Interviewer: The target is a VRR-NUC domain-containing protein from the Patescibacteria group: MAKRGKIGQARHDGKVQQRLNHYKDQGFSVKADLPDRAKPRKIGGRIPDIVAKKGKQLIVEEIETASTKNSDKDQQTRLREGTKKLGGTFKIIIAK

The starting design is a 71-residue minibinder: MSPEVLREIRAAVRTQAEDNGLSPRQAEAALRFARRKVREEGRGLSLREIREEVMMGLLMDPEAERLIDAA

Modelled complex:
Amino acid sequence: MAKRGKIGQARHDGKVQQRLNHYKDQGFSVKADLPDRAKPRKIGGRIPDIVAKKGKQLIVEEIETASTKNSDKDQQTRLREGTKKLGGTFKIIIAK
Amino acid sequence: MSPEVLREIRAAVRTQAEDNGLSPRQAEAALRFARRKVREEGRGLSLREIREEVMMGLLMDPEAERLIDAA
Repeated sequence: MAKRGKIGQARHDGKVQQRLNHYKDQGFSVKADLPDRAKPRKIGGRIPDIVAKKGKQLIVEEIETASTKNSDKDQQTRLREGTKKLGGTFKIIIAK
Repeated sequence: MSPEVLREIRAAVRTQAEDNGLSPRQAEAALRFARRKVREEGRGLSLREIREEVMMGLLMDPEAERLIDAA
């Protein structure tokens, strides 16, 4: 039983929800990869945790925990490059 | 609509269709949405800005999602 995985997933999803609320409060249209929502469409061939758009501003976020922040550089690279091609800003957010 | 603009729209739709596995009918719905979006909102935009607006609309616009999913 991988309780570390479930705790890490809960921290990850909690942070995704927090970022979603933050951008919605700022007037962005937001899609978020959360269990109770349809997944965002892929960017760079990968599903982002957060995609937020307001006017011409596009922000893409990937949320990592301490255990995952160094674990999938390919995921981060593909999302970063895909976001750049869209003229957006890519951020990595660490969930504690 | 200029041939260059239409080419940019088609390229954006193709990228989304390939990335997200859209059927031919879904890709056509995406194209109709994208052409309409550029017609209504694309005046004065560069080719890059048009491509970015189409891609962002296909990613984020609930109308695009509804039209594509229903196709």

Where do they meet?

Designer: The binder's third helix lays Met55, Met56, Leu59 and Met60 across a patch that includes target Ile43, Val51, Leu58 and Leu86. Basic residues surround it, and binder Glu49, Glu65 and Asp69 form salt bridges with target Lys56, Lys31 and Arg41, respectively. Every structure and binding outcome discussed here is computed, not measured.

Interviewer: What does the binder swap p.Asn20Gln do?

Designer: It reduces predicted binding. Asn20, in the first helix, rests against target Arg41 and hydrogen-bonds to the backbone of target Lys42. With glutamine, the model cannot place the binder reliably, perhaps because the longer amide overshoots in this arrangement.

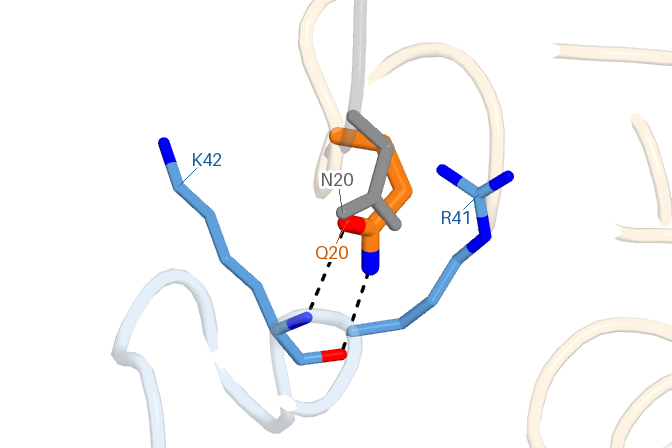
The p.Asn20Gln swap beside target Arg41 and Lys42, with the old side chain gray, the new one orange and target residues blue. Only one of the repeated predictions is pictured each time, with dashes for its possible hydrogen bonds; the text follows the consensus of the predictions, so the two can differ.

Interviewer: And p.Arg48Leu/p.Glu52Pro?

Designer: That design comes out behind the start in the prediction, with no dependable placement. Both positions are in the third helix, where Arg48 has no lasting target contact and Glu52 leans on target Leu86. Proline may disrupt the helix, though the swaps cannot be judged separately.

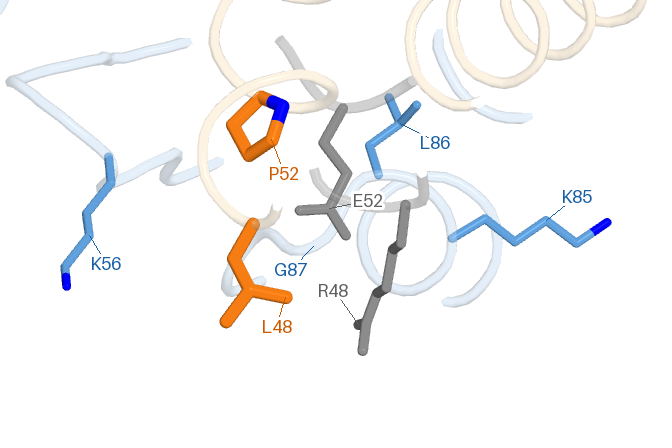
The p.Arg48Leu/p.Glu52Pro swaps, with target Lys56, Lys85, Leu86 and Gly87.

Interviewer: How about p.Ala11Arg?

Designer: Predicted binding is essentially unchanged. Neither residue at this first-helix position keeps in contact with the target, and the swap is not kept.

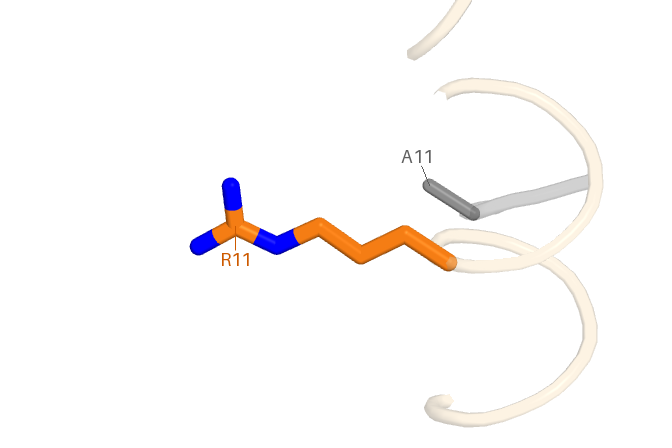
The p.Ala11Arg swap, with no target residue near enough to draw.

Interviewer: What happens with p.Asp19Asn/p.Leu45Lys?

Designer: It is less likely to bind, by the model. Originally, Asp19 grazes target Lys42, Gly44 and Gly45, and the loop residue Leu45 grazes target Lys56. The new complex is too uncertain to read, but a more positive binder may suit this basic site poorly.

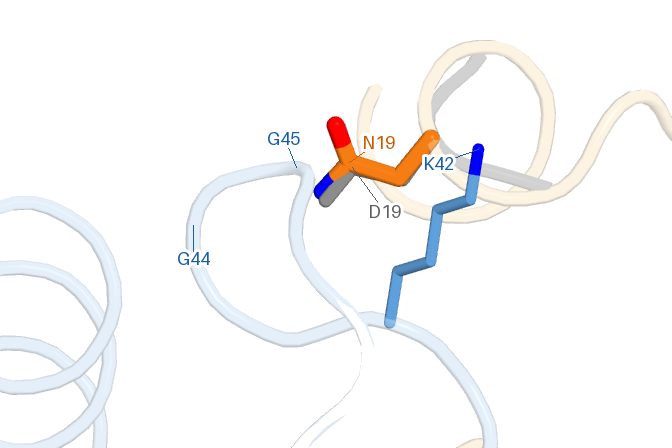
The p.Asp19Asn swap near target Lys42, Gly44 and Gly45.

Interviewer: And p.Glu52Pro/p.Met60Val?

Designer: Predicted binding is reduced, and no clear arrangement emerges. Met60 originally covers target Ser29, Val30, Lys31, Val51 and Lys53. Valine may be too short for that, or proline may distort the helix near target Leu86.

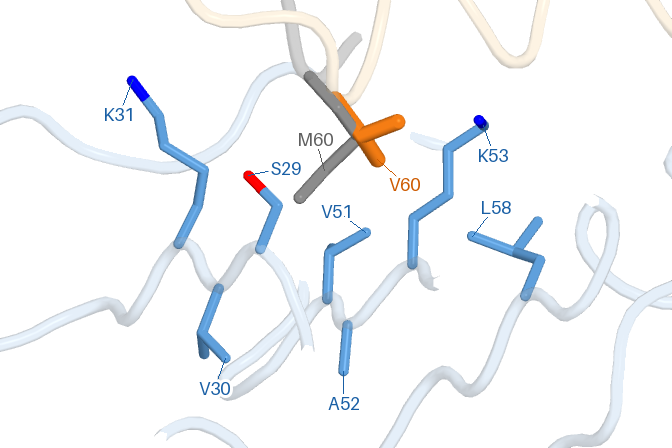
The p.Met60Val swap, with target residues including Lys31, Val51 and Lys53.

Interviewer: What about p.Glu52Gln?

Designer: It comes out ahead in the prediction and replaces the start as the best design so far. Gln52 lies against target Leu86 just as glutamate does, so the contacts don't explain the gain. A neutral amide may be easier to accommodate beside leucine.

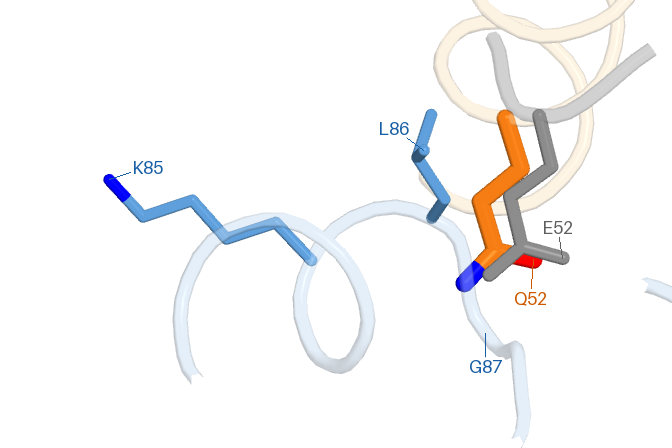
The p.Glu52Gln swap beside target Lys85, Leu86 and Gly87.

Interviewer: On top of that, p.Met56Arg?

Designer: Predicted binding improves, and the swap is carried forward. Met56 sits against target Lys53 and Leu58. Arginine keeps the Lys53 contact and hydrogen-bonds to the target backbone at Lys56, Leu86 and Gly87. Its tip is well suited to carbonyl oxygens, which probably offsets the added positive charge.

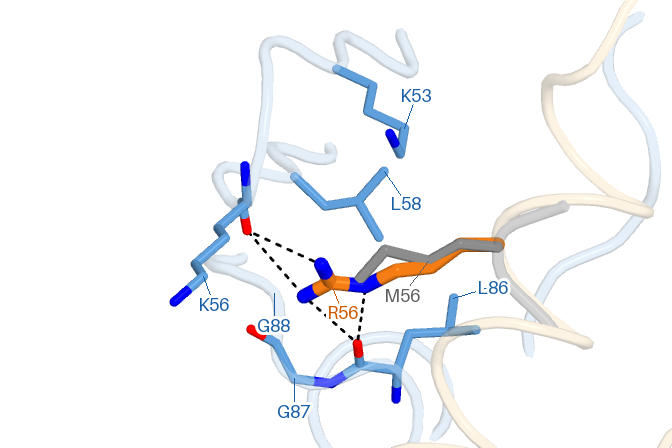
The p.Met56Arg swap, with target residues including Lys53, Lys56, Leu86 and Gly87.

Interviewer: How does p.Leu59Tyr fare?

Designer: The model rates it less likely to bind. Leu59 touches target Arg41 and Ile43, and tyrosine adds target Leu86 and hydrogen bonding with Arg41. However, binder Asn20 stops packing against target Lys42, Gln52 leaves target Leu86, and Arg56 loses its bond to target Gly87. The ring seems to fit at its neighbours' expense.

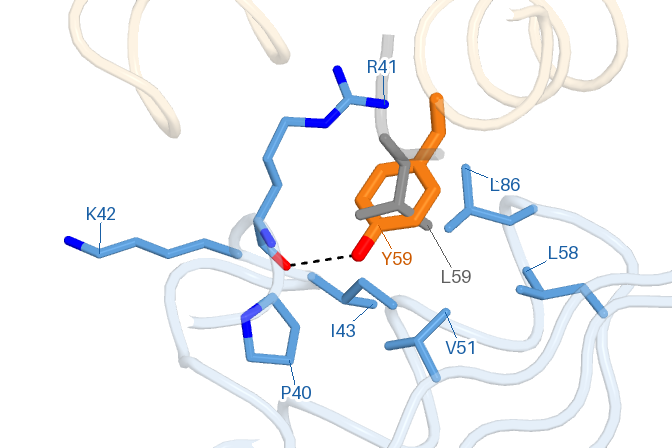
The p.Leu59Tyr swap, with target residues including Arg41, Ile43 and Leu86.

Interviewer: And p.Asn20Gln, now on the best design so far?

Designer: It falls far behind in the prediction. Gln20 keeps asparagine's packing and backbone hydrogen bond at target Lys42 and also touches target Arg41, so the contacts leave the drop unexplained.

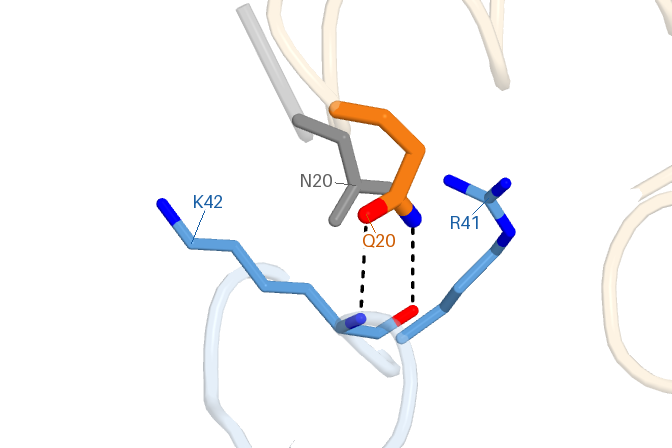
The p.Asn20Gln swap next to target Arg41 and Lys42.

Interviewer: What about both together, p.Asn20Gln/p.Leu59Tyr?

Designer: Together they improve predicted binding, and both are kept. The binder shifts on the target. Gln20 trades target Lys42 for packing and a hydrogen bond with Arg41. Tyr59 touches target Arg41, Ile43, Lys53 and Leu86, bonds to the Arg41 backbone, and uses its own backbone to bond to Lys53.

Elsewhere, binder Asp19 gains a backbone-to-backbone bond with target Gly45, Met55 moves from target Leu86 to Lys85, and Met60 reaches target Lys56. Gln52 loses target Leu86, and Arg56 loses target Gly87. Each swap is unfavorable alone, so the pair apparently supports an arrangement that neither sustains separately.

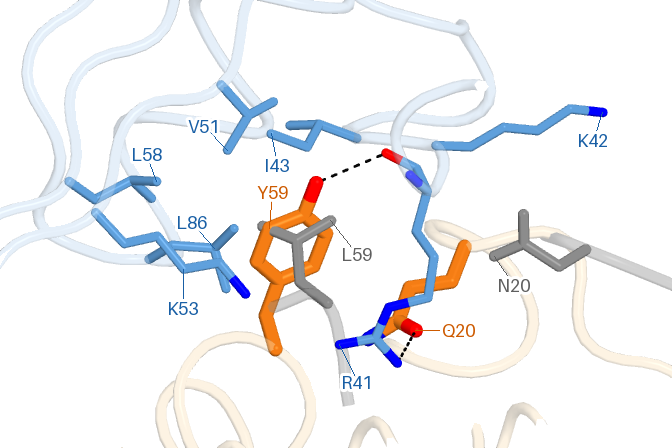
The p.Asn20Gln/p.Leu59Tyr swaps, with target residues including Arg41, Ile43, Lys53 and Leu86.

Interviewer: From there, p.Leu58Glu/p.Tyr59Ile?

Designer: Predicted binding is sharply reduced. Binder position 58 only brushes target Arg41 either way. Ile59 touches target Leu58 and Leu86 and keeps the bond to Lys53, but gives up Arg41 and Ile43, while binder Asp19 slips off target Gly44. Losing the ring is a plausible cause, though the glutamate may contribute.

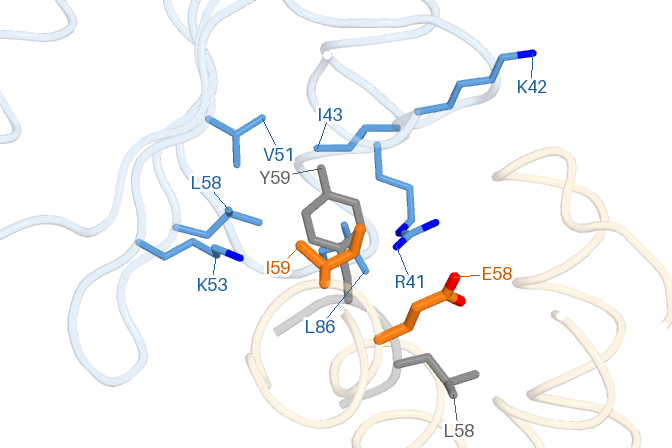
The p.Leu58Glu/p.Tyr59Ile swaps, with target residues including Arg41, Ile43, Leu58 and Leu86.

Interviewer: What does p.Thr15Ile/p.Ile50Leu give?

Designer: A design more likely to bind, by the model, and the new best design so far. Thr15 hardly reaches target Lys85, whereas isoleucine settles against it, plausibly along the lysine's hydrocarbon stem. Position 50 has no stable target contact before or after, and Gln20 loses its hydrogen bond to target Arg41. Either swap could contribute to the gain.

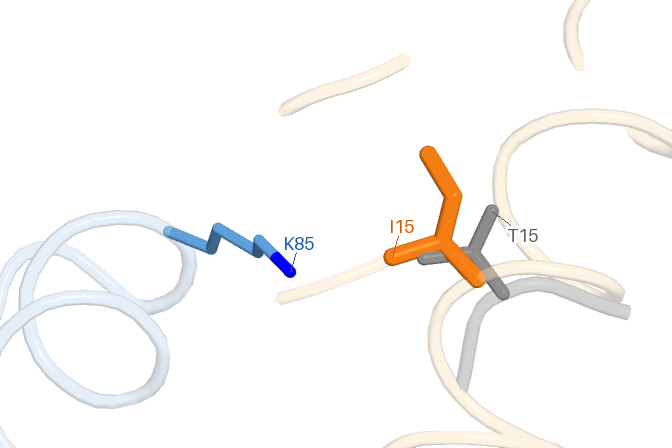
The p.Thr15Ile swap beside target Lys85.

Interviewer: And p.Ile15Trp/p.Glu65Trp?

Designer: That lands far behind in the prediction. Trp15 spreads over target Gly82, Lys85 and Leu86, while Trp65, in the fourth helix, exchanges the salt bridge with target Lys31 for contact with Arg41. Binder Asp19 and Gln20 find new bonds to the target backbone, but Asp19 loses its salt bridge to target Lys85. Extra bulk seems a poor substitute for paired charges.

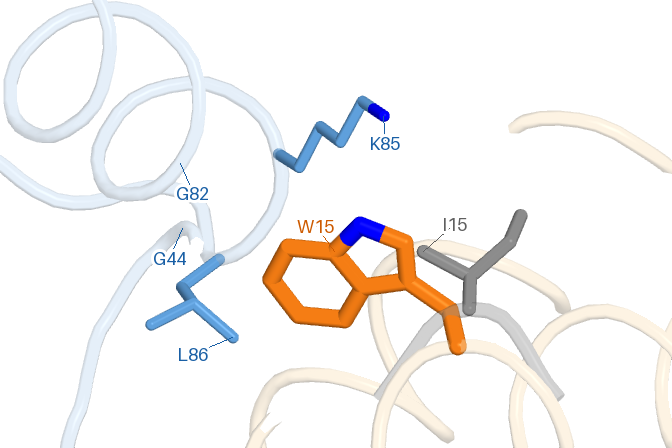
The p.Ile15Trp swap near target Gly44, Gly82, Lys85 and Leu86.

Interviewer: How about p.Met60Asp/p.Ile68Val?

Designer: Predicted binding is reduced. Met60 spans target Lys53, Lys56 and Leu58, but aspartate reaches only Lys53, and binder Tyr59 loses its hold on that lysine. Binder Arg56 picks up target Leu58, and position 68 still just skims target Arg41. This suggests that a long nonpolar chain suits position 60 better than a short acid.

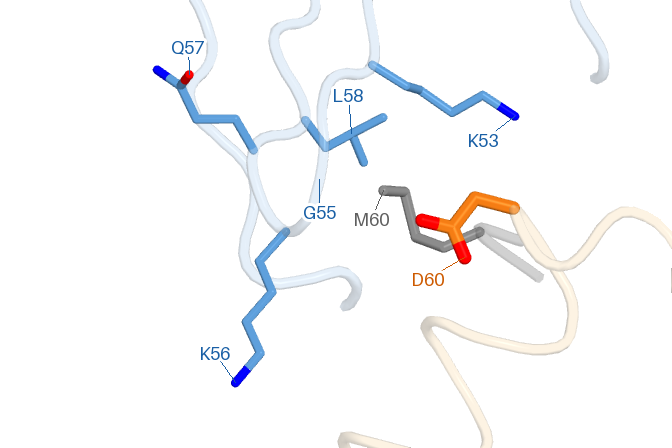
The p.Met60Asp swap, with target residues including Lys53, Lys56 and Leu58.

Interviewer: What happens with p.Asp19His?

Designer: By the model, it is much less likely to bind. Histidine keeps the backbone bond with target Gly45 but loses the Gly44 contact and the salt bridge to Lys85. Binder Ile15 also parts from that lysine. As a lone swap, this points to the value of a small acid here.

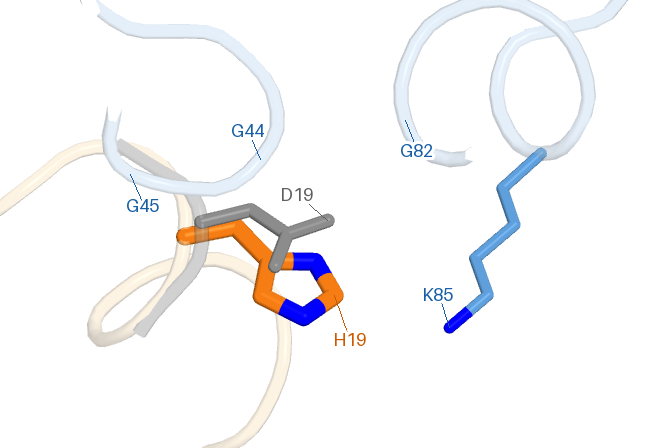
The p.Asp19His swap near target Gly44, Gly45, Gly82 and Lys85.

Interviewer: And p.Gln16Met/p.Leu22Phe?

Designer: Predicted binding drops steeply. Met16 makes fuller contact with target Leu86 than glutamine does, and loop position 22 stays at the fringe of target Arg41. Binder Gln20 gains a bond to the backbone of target Lys42, but target Lys85 loses both the Ile15 packing and the Asp19 salt bridge, which may outweigh those gains.

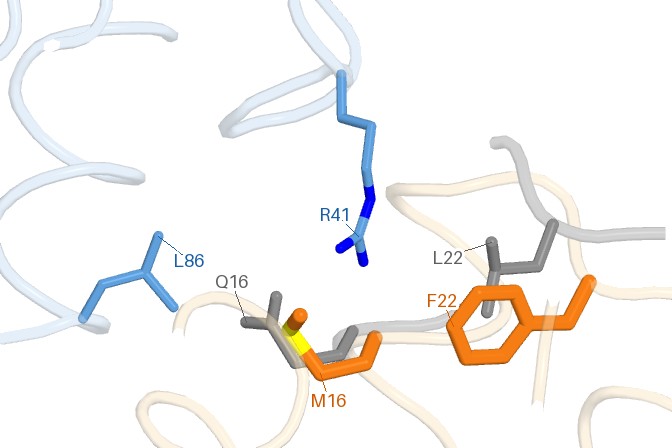
The p.Gln16Met/p.Leu22Phe swaps, with target Arg41 and Leu86.

Interviewer: What about p.Glu18Leu/p.Tyr59Gln?

Designer: The prediction puts it far behind. Position 18 scarcely meets target Gly45 in either form. Gln59 retains target Ile43, Leu86 and the bond to Lys53, and bonds to the backbone of Lys42 instead of Arg41. Although binder Gln20 regains its bond to target Arg41, the ring's packing against Arg41 and Lys53 is gone, probably a costly loss.

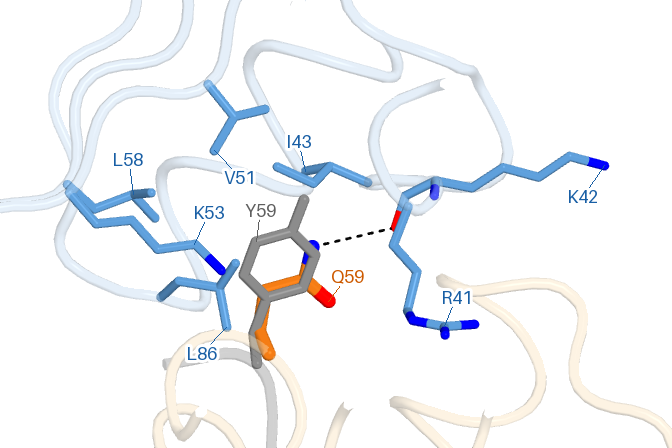
The p.Tyr59Gln swap, with target residues including Arg41, Lys42, Ile43 and Lys53.

Interviewer: And p.Tyr59Asp/p.Asp69Trp?

Designer: Predicted binding is greatly reduced, with no trustworthy placement of the binder. The swaps remove both tyrosine's broad contact surface and the acid that pairs with target Arg41. Aspartate may also sit badly near target Ile43 and Leu86.

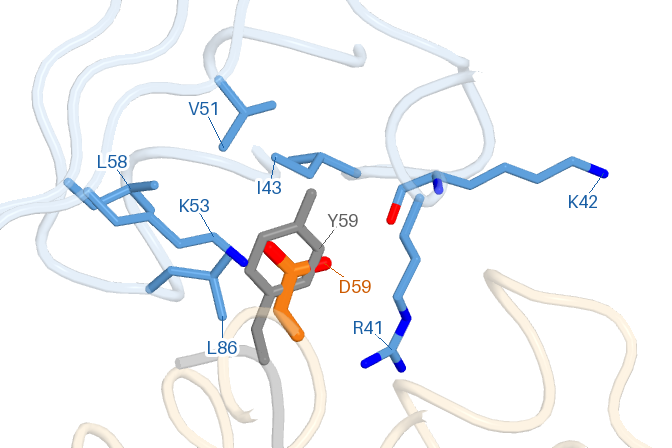
The p.Tyr59Asp swap, with target residues including Arg41, Ile43 and Leu86.

Interviewer: How does p.Glu65Gln/p.Ile68Val fare?

Designer: It is far less likely to bind, by the model. Gln65 touches and hydrogen-bonds to target Arg41 in place of the salt bridge with Lys31, and Val68 loses isoleucine's faint contact with Arg41. Both designs that remove Glu65 fare badly, suggesting its charge matters, though neither changes it alone.

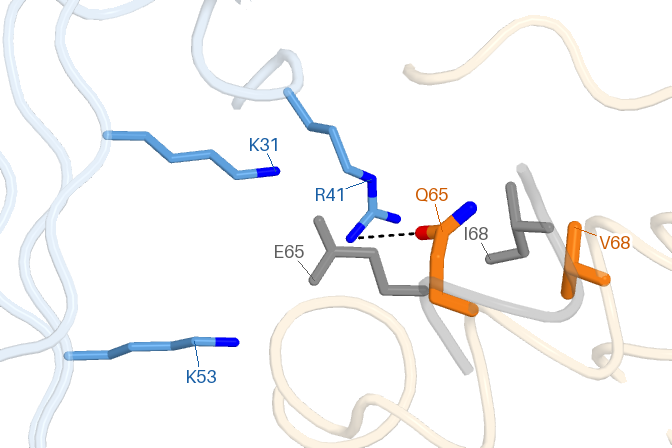
The p.Glu65Gln/p.Ile68Val swaps, with target Lys31, Arg41 and Lys53.

Interviewer: Which design is best overall?

Designer: The one carrying p.Thr15Ile/p.Asn20Gln/p.Ile50Leu/p.Glu52Gln/p.Met56Arg/p.Leu59Tyr. It comes out far ahead of the start in the prediction, with a confidently modelled interface: MSPEVLREIRAAVRIQAEDQGLSPRQAEAALRFARRKVREEGRGLSLRELRQEVMRGLYMDPEAERLIDAA

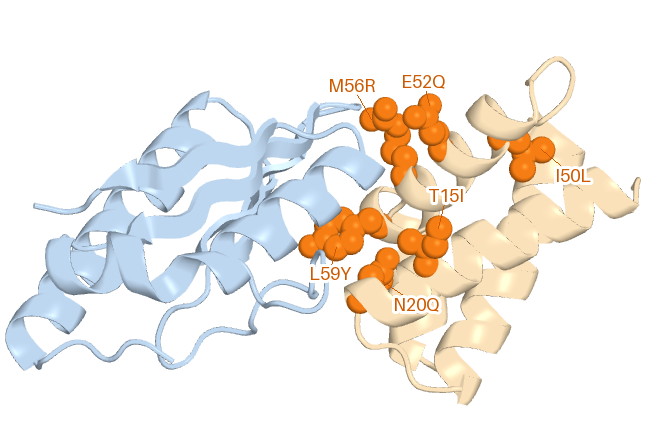
The whole final complex, with the target pale blue, the binder pale orange and side chains that differ from the start as orange spheres.

Interviewer: So what does this target want from a binder?

Designer: At the centre, the predictions favor tyrosine at binder position 59, spanning target Arg41, Ile43, Lys53 and Leu86, provided glutamine accompanies it at 20. Alongside, they favor a long nonpolar methionine at 60, an arginine at 56 that reaches the target backbone, and neutral glutamine over glutamate at 52.

Around the edge, they favor acids facing the target's basic residues: binder Asp19 with Lys85, Glu65 with Lys31, and Asp69 with Arg41. Only Asp19 is supported by a lone swap. The binder's nonpolar Ile15 and Met55 also lie against target Lys85.

The predictions weigh against removing those acids, shrinking the side chains at 59 or 60, putting proline in the third helix, or adding bulk at the cost of the salt bridge to target Lys85, although much of that evidence comes from paired swaps.